Researcher: A phenylalanine touched by both helices of the binder is the landmark of this site. It belongs to the target, ribonuclease P/MRP protein subunit POP5 from Schizophora.

The target sequence is: MVRIKNRYIAVQIVPYTPTQSLRLNDHSLTKILLQNVEKYYGVYGLAVIEQGFRVKYINDRTKMAIIRCLHRGQRFVSSVLPLITLIGDVRAKFRTLYIGATIIQCNKFIVKHQKQFLDRTMGQITSAKERQDLFKRVMEFDMDR

The starting minibinder, 63 residues long, is: QEEKDEEEEEREDKEEKLMLLKMQLEMLQMMLSMAKDPEDKEAIKQMIEEVKEMIKEVEEELS

The two are predicted to dock like this:
């Protein structure tokens, strides 16, 4: 029996205007990605990626995410990412950090970028409550999706 | 088209969850090493113990 192969795509979402608010979760990111696959590849593209497509991780503070798809659908997802310039009414781009067969490699890229984020923000927060909220946001994930 | 049954997909989801929990543990350990305030260190240690317990639970479900 041949094991069905997954692909994992680590991305960062970067608003063009840094001060503009952009709220993301599993549902909204899934919608954006599926809409763009349909836009460029039609119902054929949706049908190819329908099975196995999942947002496995998203952090709304750092705007980083991990997308799982089947190997056969990876090229449809990865090819539309650079074409997305608008998320809702917010101009933003996707920066692909890694594409590959293991979630562990995606995790390494996420940890690297999270460290850079923490280095910038940890020493600037004077309220213990705000720092503890930041700590909880490092744990922020929806793994049921 | 490729077919996965629900049990195979559920096991894959748990394996992925385990890897993501281990990533969060690594991040919390990094935060602990960076923290200077004893109150922050204690809060992070508590979160580390919570994530370790979640990891233990998922490992038991997979074994």
């Amino acid at each position: 029996m041949v094991r069905i192969k997954n692909r994992y795509i680590a991305v960062q979402i970067v608003p063009y205007t840094p001060t503009q608010s952009l709220r993301l979760n599993d549902h909204s990111l899934t919608k954006i990605l599926l809409q763009n696959v349909e836009k460029y590849y039609g119902v054929y593209g949706l049908a190819v990626i329908e099975q196995g497509f999942r947002v496995k991780y998203i952090n709304d503070r750092t705007k980083m995410a991990i997308i799982r798809c089947l190997h056969r659908g990876q090229r449809f997802v990865s090819s539309v990412l650079p074409l997305i310039t608008l998320i809702g009414d917010v101009r933003a781009k996707f920066r692909t950090l890694y594409i590959g067969a293991t979630i562990i490699q995606c995790n390494k890229f996420i940890v690297k970028h999270q460290k850079q984020f923490l280095d910038r923000t940890m020493g600037q927060i004077t309220s213990a409550k705000e720092r503890q909220d930041l700590f909880k946001r490092v744990m922020e994930f929806d793994m049921d999706r | 088209q490729e077919e996965k049954d629900e049990e195979e997909e559920e096991r894959e989801d748990k394996e992925e969850k385990l890897m993501l929990l281990k990533m969060q543990l690594e991040m919390l350990q990094m935060m602990l090493s960076m923290a200077k305030d004893p109150e922050d260190k204690e809060a992070i240690k508590q979160m580390i113990e919570e994530v370790k317990e979640m990891i233990k639970e998922v490992e038991e479900e997979l074994s």

Modeller: All the structures and binding effects we discuss are predicted, not measured. Each candidate alters the binder, starting from the running best, and is compared with that design.

Researcher: What happens with Met19→Ala + Glu39→Ser, one in each helix?

Modeller: Predicted binding is stronger, and this becomes the running best. Ala19 gives up methionine's contacts with target Ile103 and Ile104 but keeps the backbone hydrogen bond to target Asn107. Glu39 only grazes target Ala128 and Gln132, whereas Ser39 hydrogen-bonds to that glutamine, as binder Asp40 now does too. The new polar contacts may help, but neither substitution can be credited alone.

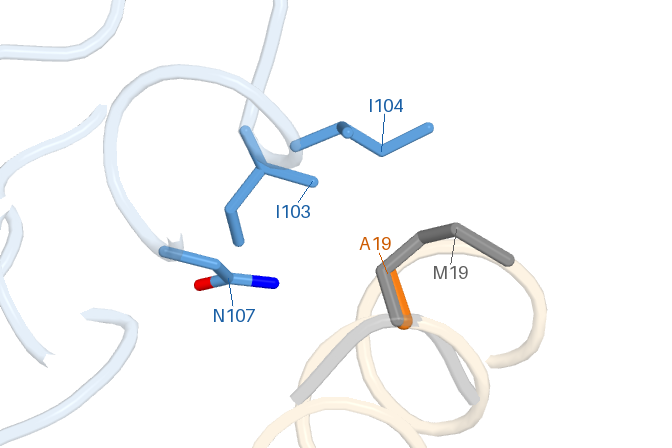
Met19→Ala beside target Ile103, Ile104 and Asn107, with the old side chain gray, the new one orange and target residues blue. Only one of the repeated predictions is pictured each time, with dashes for its possible hydrogen bonds; the text counts only contacts that most of the models share.

Researcher: And Asp40→Thr, in the second helix?

Modeller: That is expected to reduce affinity, so Asp40 stays. Threonine still touches target Gln132 and Phe135 but loses the hydrogen bond to the former and the salt bridge to target Arg131. A neutral side chain seems a poor replacement for a carboxylate facing arginine.

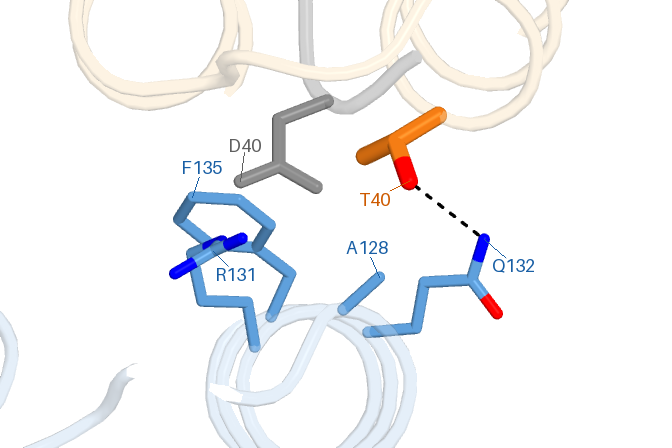
Asp40→Thr with target Ala128, Arg131, Gln132 and Phe135.

Researcher: What about Met34→Tyr, late in the first helix?

Modeller: Predicted binding is about the same, and Met34 remains. Methionine rests against target Asp119; tyrosine hydrogen-bonds to it and reaches target Leu118, Met122 and Phe135. Losses elsewhere, including binder Gln24's hydrogen bond to target Met139, may offset those gains.

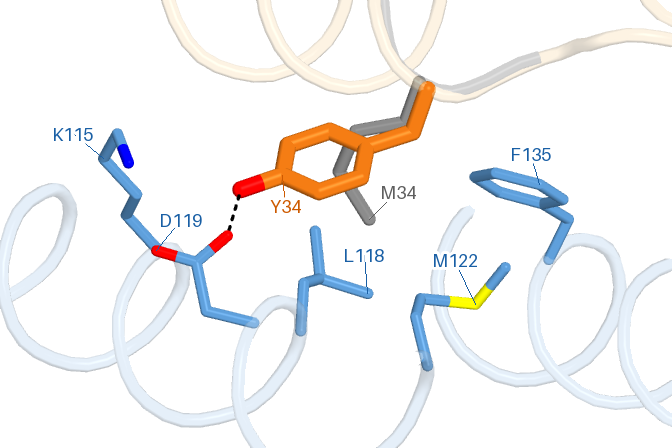
Met34→Tyr with target Lys115, Leu118, Asp119, Met122 and Phe135, the old binder overlaid on the new pose.

Researcher: How does Glu16→Tyr fare in the first helix?

Modeller: Predicted binding is far weaker, so Glu16 is kept. The glutamate forms salt bridges with target Lys56 and Arg68, hydrogen-bonds to target Tyr8 and touches target Ile103. The variant cannot be placed reliably. A bulky, neutral ring probably suits this positively charged patch poorly.

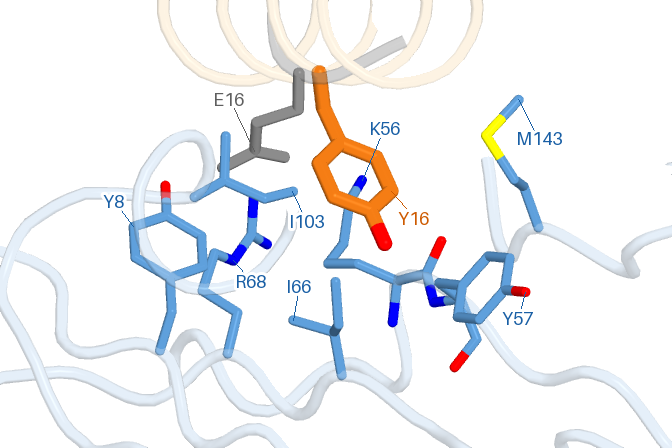
Glu16→Tyr overlaid on the earlier pose, near target Tyr8, Lys56, Arg68 and Ile103.

Researcher: What does Gln24→Asn do, farther along that helix?

Modeller: It is expected to enhance affinity and is carried forward. Both amides hydrogen-bond to the backbone of target Met139 and lie against that residue and target Phe141, so the contacts don't explain the gain. Possibly the shorter side chain gives up less freedom on binding.

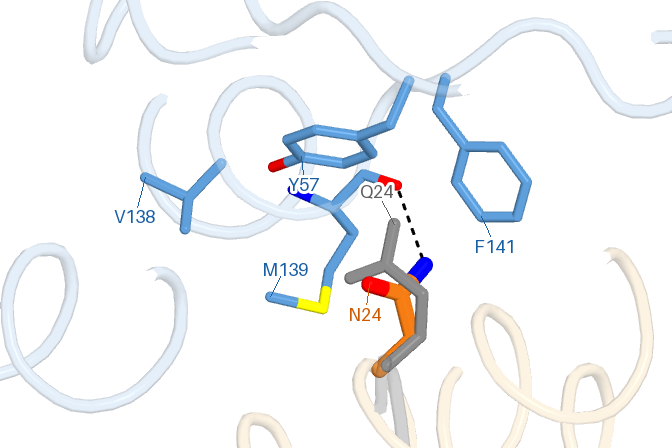
Gln24→Asn with target Tyr57, Val138, Met139 and Phe141.

Researcher: And Glu26→Arg, in the same helix?

Modeller: Predicted binding is weaker, and Glu26 stays. Glutamate leans on target Val111, while arginine only brushes target Lys108. Reversing the charge near that lysine may be unfavorable.

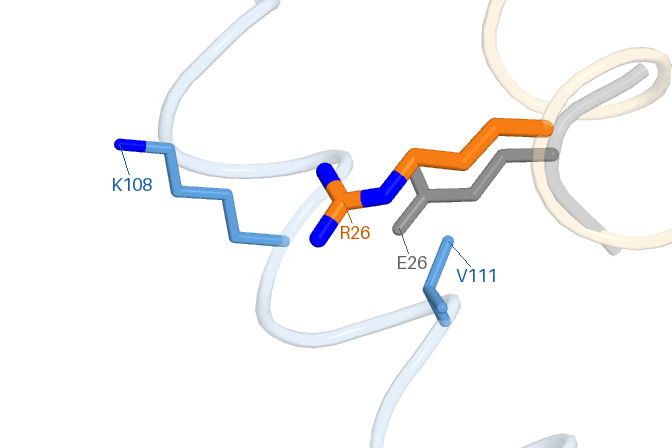
Glu26→Arg with target Lys108 and Val111.

Researcher: What comes of Lys17→Tyr + Met31→Phe, both in the first helix?

Modeller: The pair is expected to reduce affinity sharply and is dropped. In the running best, Lys17 touches target Met143, and Met31 nestles among target Leu118, Phe135, Val138 and Met139. The candidate has no dependable bound arrangement. Either rigid ring might fit badly where a flexible chain sits, but this pair cannot show which.

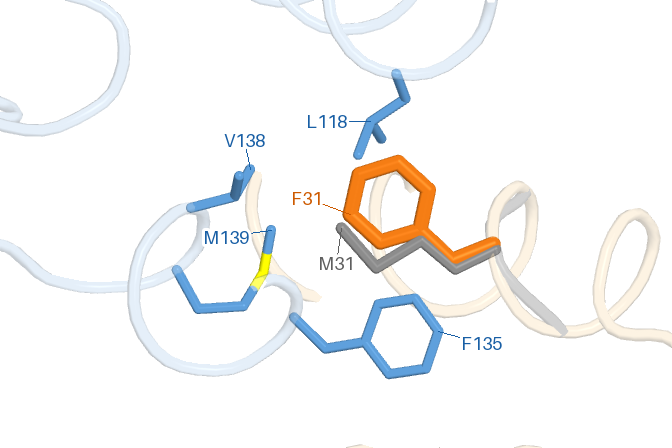
Met31→Phe overlaid on the earlier pose, near target Leu118, Phe135, Val138 and Met139.

Researcher: What about Glu3→Tyr, near the binder's N-terminus?

Modeller: Predicted binding is essentially unchanged, so Glu3 remains. Glutamate skims target Ile4, and tyrosine only skims that residue and target Gln51. The position seems too peripheral for a ring to matter.

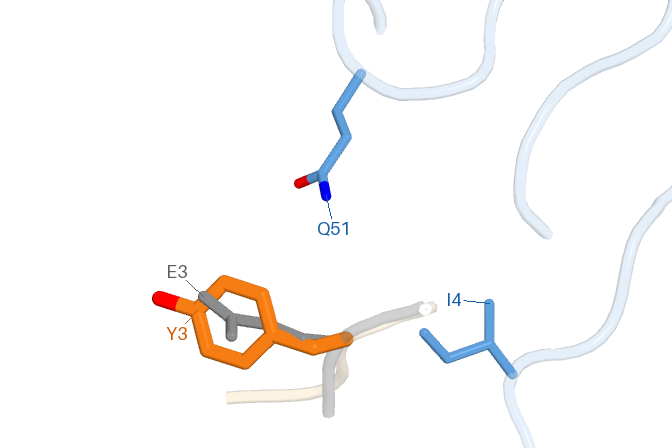
Glu3→Tyr with target Ile4 and Gln51.

Researcher: And next door, Glu2→Phe?

Modeller: Expected affinity is similar, and the running best stands. Glutamate's contact with target Ile4 disappears and phenylalanine finds no lasting partner, which suggests that contact contributes little.

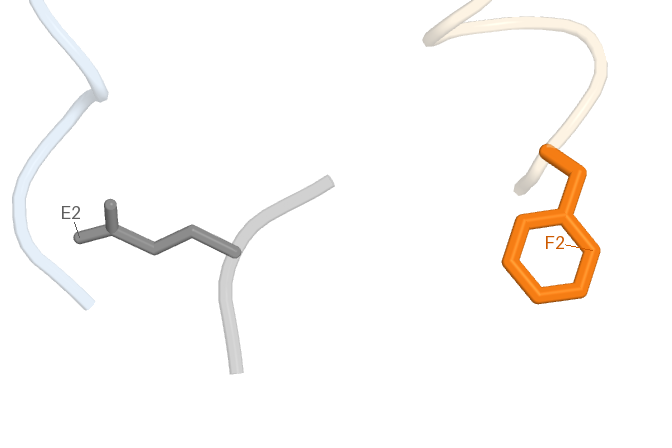
Glu2→Phe with the old binder overlaid on the new pose and no target residue near enough to draw.

Researcher: What does Lys17→Tyr do by itself?

Modeller: Predicted binding is far weaker, so Lys17 stays. With tyrosine replacing the lysine that lies against target Met143, the binder has no reliable placement. Lysine's flexibility or charge may matter, though that contact hardly explains so large an effect. This substitution could account for the earlier pair's result, leaving the effect of Met31→Phe unknown.

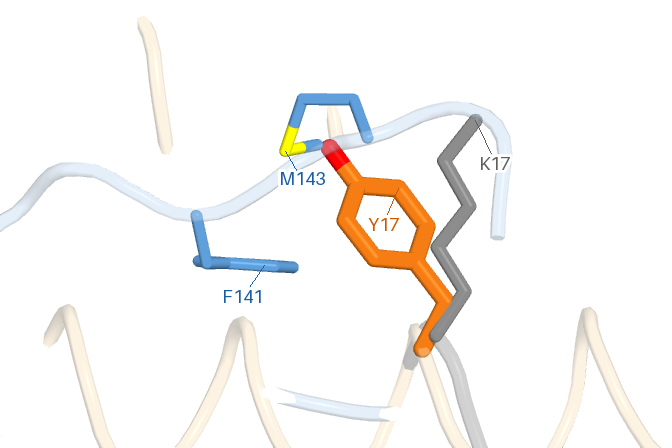
Lys17→Tyr overlaid on the earlier pose, near target Phe141 and Met143.

Researcher: How about Glu2→Ile, back at the N-terminus?

Modeller: It leaves predicted binding about level and is not adopted. Isoleucine touches target Ile4 as glutamate does. Making this contact more hydrophobic apparently adds little.

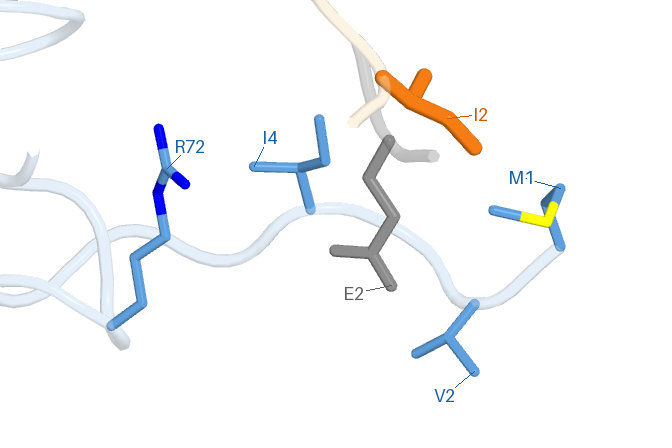
Glu2→Ile with target Met1, Val2, Ile4 and Arg72.

Researcher: And Met47→Glu, in the second helix?

Modeller: A large reduction in affinity is expected, so Met47 is retained. Methionine lies against target Phe135 and Lys136, while glutamate holds no stable contact, despite the nearby lysine. Hydrogen bonds from binder Asn24 to target Met139 and from binder Ser39 to target Gln132 also vanish. Nonpolar packing here may help seat the wider interface.

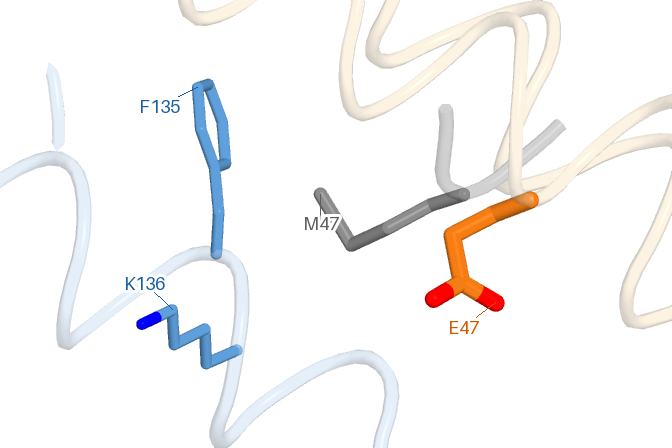
Met47→Glu with target Phe135 and Lys136.

Researcher: What happens with Met30→Ile, in the first helix?

Modeller: Predicted binding is stronger, and Ile30 joins the running best. Both residues rest against target Lys115, so the contacts offer no explanation. Isoleucine might present a less mobile nonpolar surface to the lysine's hydrocarbon stem.

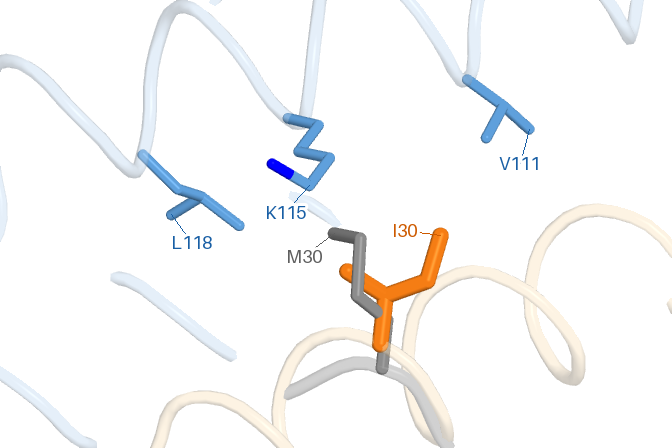
Met30→Ile with target Val111, Lys115 and Leu118.

Researcher: How does Glu26→Asp compare?

Modeller: Expected affinity hardly moves, and Glu26 remains. The shorter acid loses its hold on target Val111, while binder Glu9 gains a salt bridge to target Arg54 and binder Met47 reaches target Met139. Alongside the arginine result, this suggests negative charge matters more than touching the valine, although those gains could be compensating.

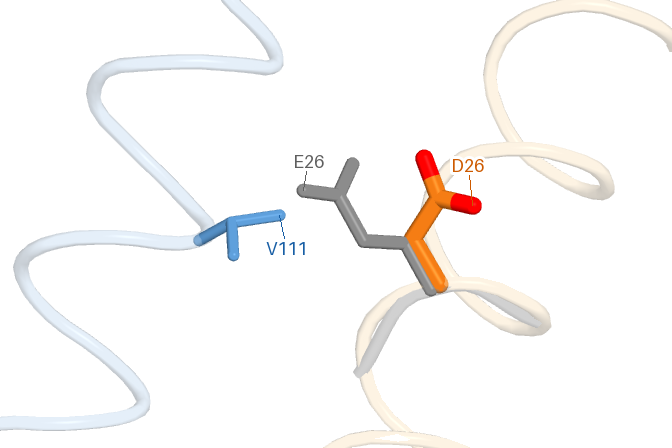
Glu26→Asp with target Val111.

Researcher: And Glu26→Pro?

Modeller: Predicted binding is weaker, so proline is set aside. It makes only glancing contact with target Val111, and target Met139 loses its hydrogen bond from binder Asn24 and its contact with binder Met27. Proline removes both the charge and a backbone hydrogen-bond donor, so it may also distort the helix.

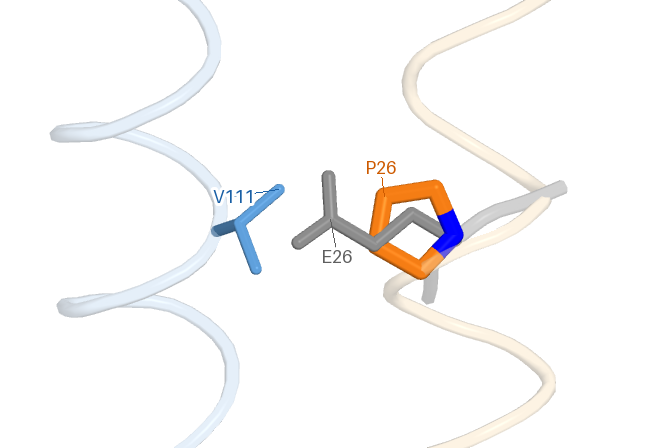
Glu26→Pro with target Val111.

Researcher: What about Glu16→Gln + Leu28→Lys, both in the first helix?

Modeller: Together they are expected to reduce affinity greatly, and neither is kept. No trustworthy bound structure emerges. Glutamine lacks the charge for glutamate's salt bridges to target Lys56 and Arg68, and lysine puts a charge where leucine meets target Met139. Either or both could be responsible.

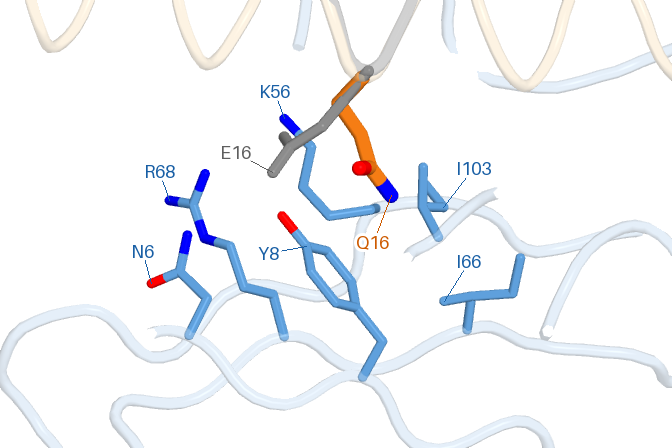
Glu16→Gln overlaid on the earlier pose, near target Tyr8, Lys56, Arg68 and Ile103.

Researcher: What does Glu12→Gln do, earlier in that helix?

Modeller: Predicted binding is much the same, and Glu12 stays. A hydrogen bond to target Asn6 is exchanged for one to target Tyr8. A neutral polar group seems to serve as well as an acid here.

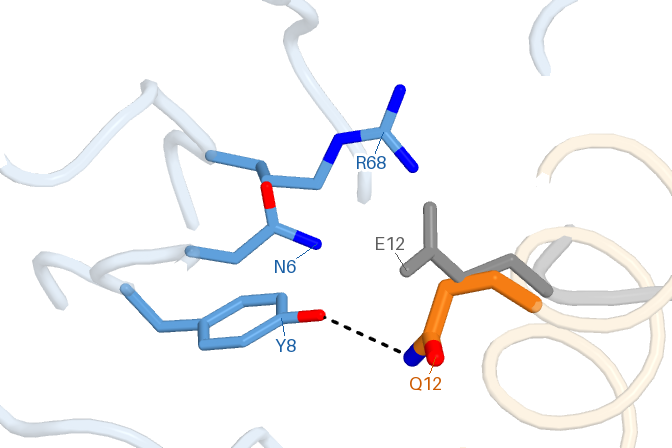
Glu12→Gln with target Asn6, Tyr8 and Arg68.

Researcher: And Glu16→Tyr + Met47→Gly, one in each helix?

Modeller: Predicted binding is far weaker, leaving the running best unchanged. The candidate's position on the target is uncertain. Tyrosine removes the charge facing target Lys56 and Arg68, and glycine removes the side chain touching target Phe135 and Lys136. Glu16→Tyr alone already gives a large predicted loss, so glycine's share is unknown.

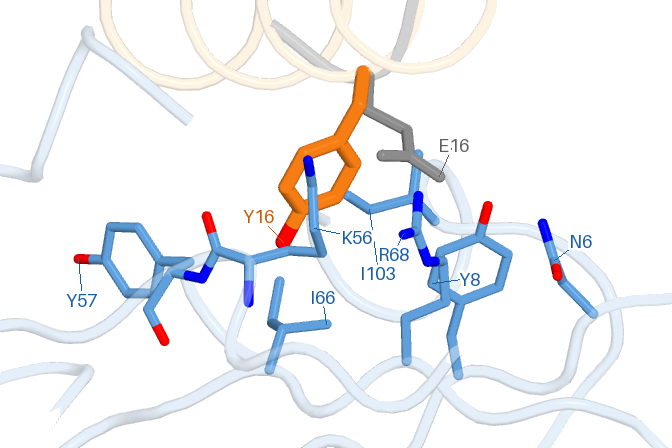
Glu16→Tyr overlaid on the earlier pose, near target Tyr8, Lys56, Tyr57 and Arg68.

Researcher: How does Leu20→Tyr fare in the first helix?

Modeller: It is expected to reduce affinity substantially, so Leu20 stays. Leucine fits among target Tyr57, Ile103 and Phe141; tyrosine keeps only the first of these and reaches target Met143. Binder Asn24 also loses its hydrogen bond to target Met139, and binder Met47 leaves target Phe135. The larger, more polar ring may push the surfaces out of register.

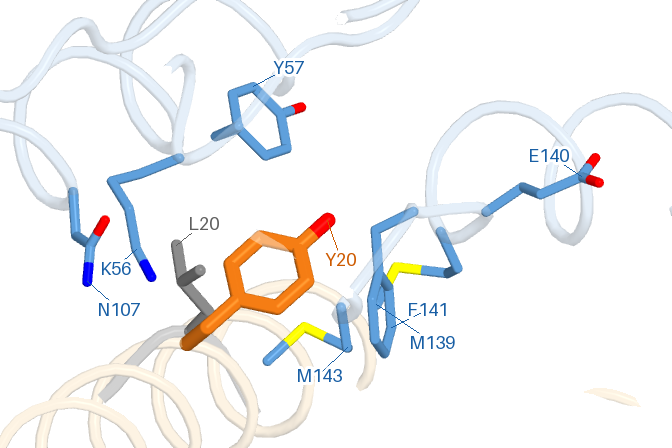
Leu20→Tyr with target Tyr57, Met139, Phe141 and Met143.

Researcher: Which design is best overall?

Modeller: The one carrying Met19→Ala + Gln24→Asn + Met30→Ile + Glu39→Ser. Its predicted binding is far stronger than the starting design's, and its interface is modelled with confidence.

Its sequence is: QEEKDEEEEEREDKEEKLALLKMNLEMLQIMLSMAKDPSDKEAIKQMIEEVKEMIKEVEEELS

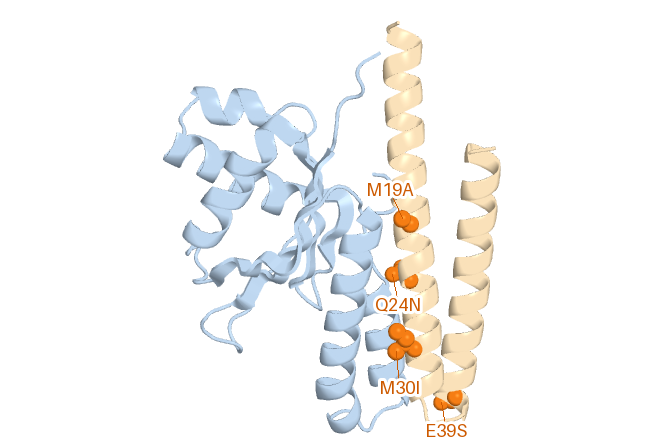
The final complex, with the target pale blue, the binder pale orange and side chains that differ from the start as orange spheres.

Researcher: What does this target want from a binder?

Modeller: The predictions favor a nonpolar core flanked by acids. On one side, binder Asp13 and Glu16 meet target Lys56 and Arg68; on the other, binder Asp37 and Asp40 meet target Arg131. Between them, they favor leucine at binder position 20, against target Tyr57, Ile103 and Phe141, and methionine at 47, against the landmark target Phe135. Binder Met23, Met27, Leu28 and Met31 fill out that core, though none is tested alone.

Compact side chains are favored at several binder positions: asparagine at 24 for the backbone of target Met139, isoleucine at 30 against target Lys115, and, as a pair, alanine at 19 and serine at 39. The predictions also favor keeping lysine at 17 and an acid at 26, while substitutions at 2, 3, 12 and 34 make little difference. They argue against tyrosine at 16, 17 or 20, glutamate at 47, threonine at 40, and arginine or proline at 26.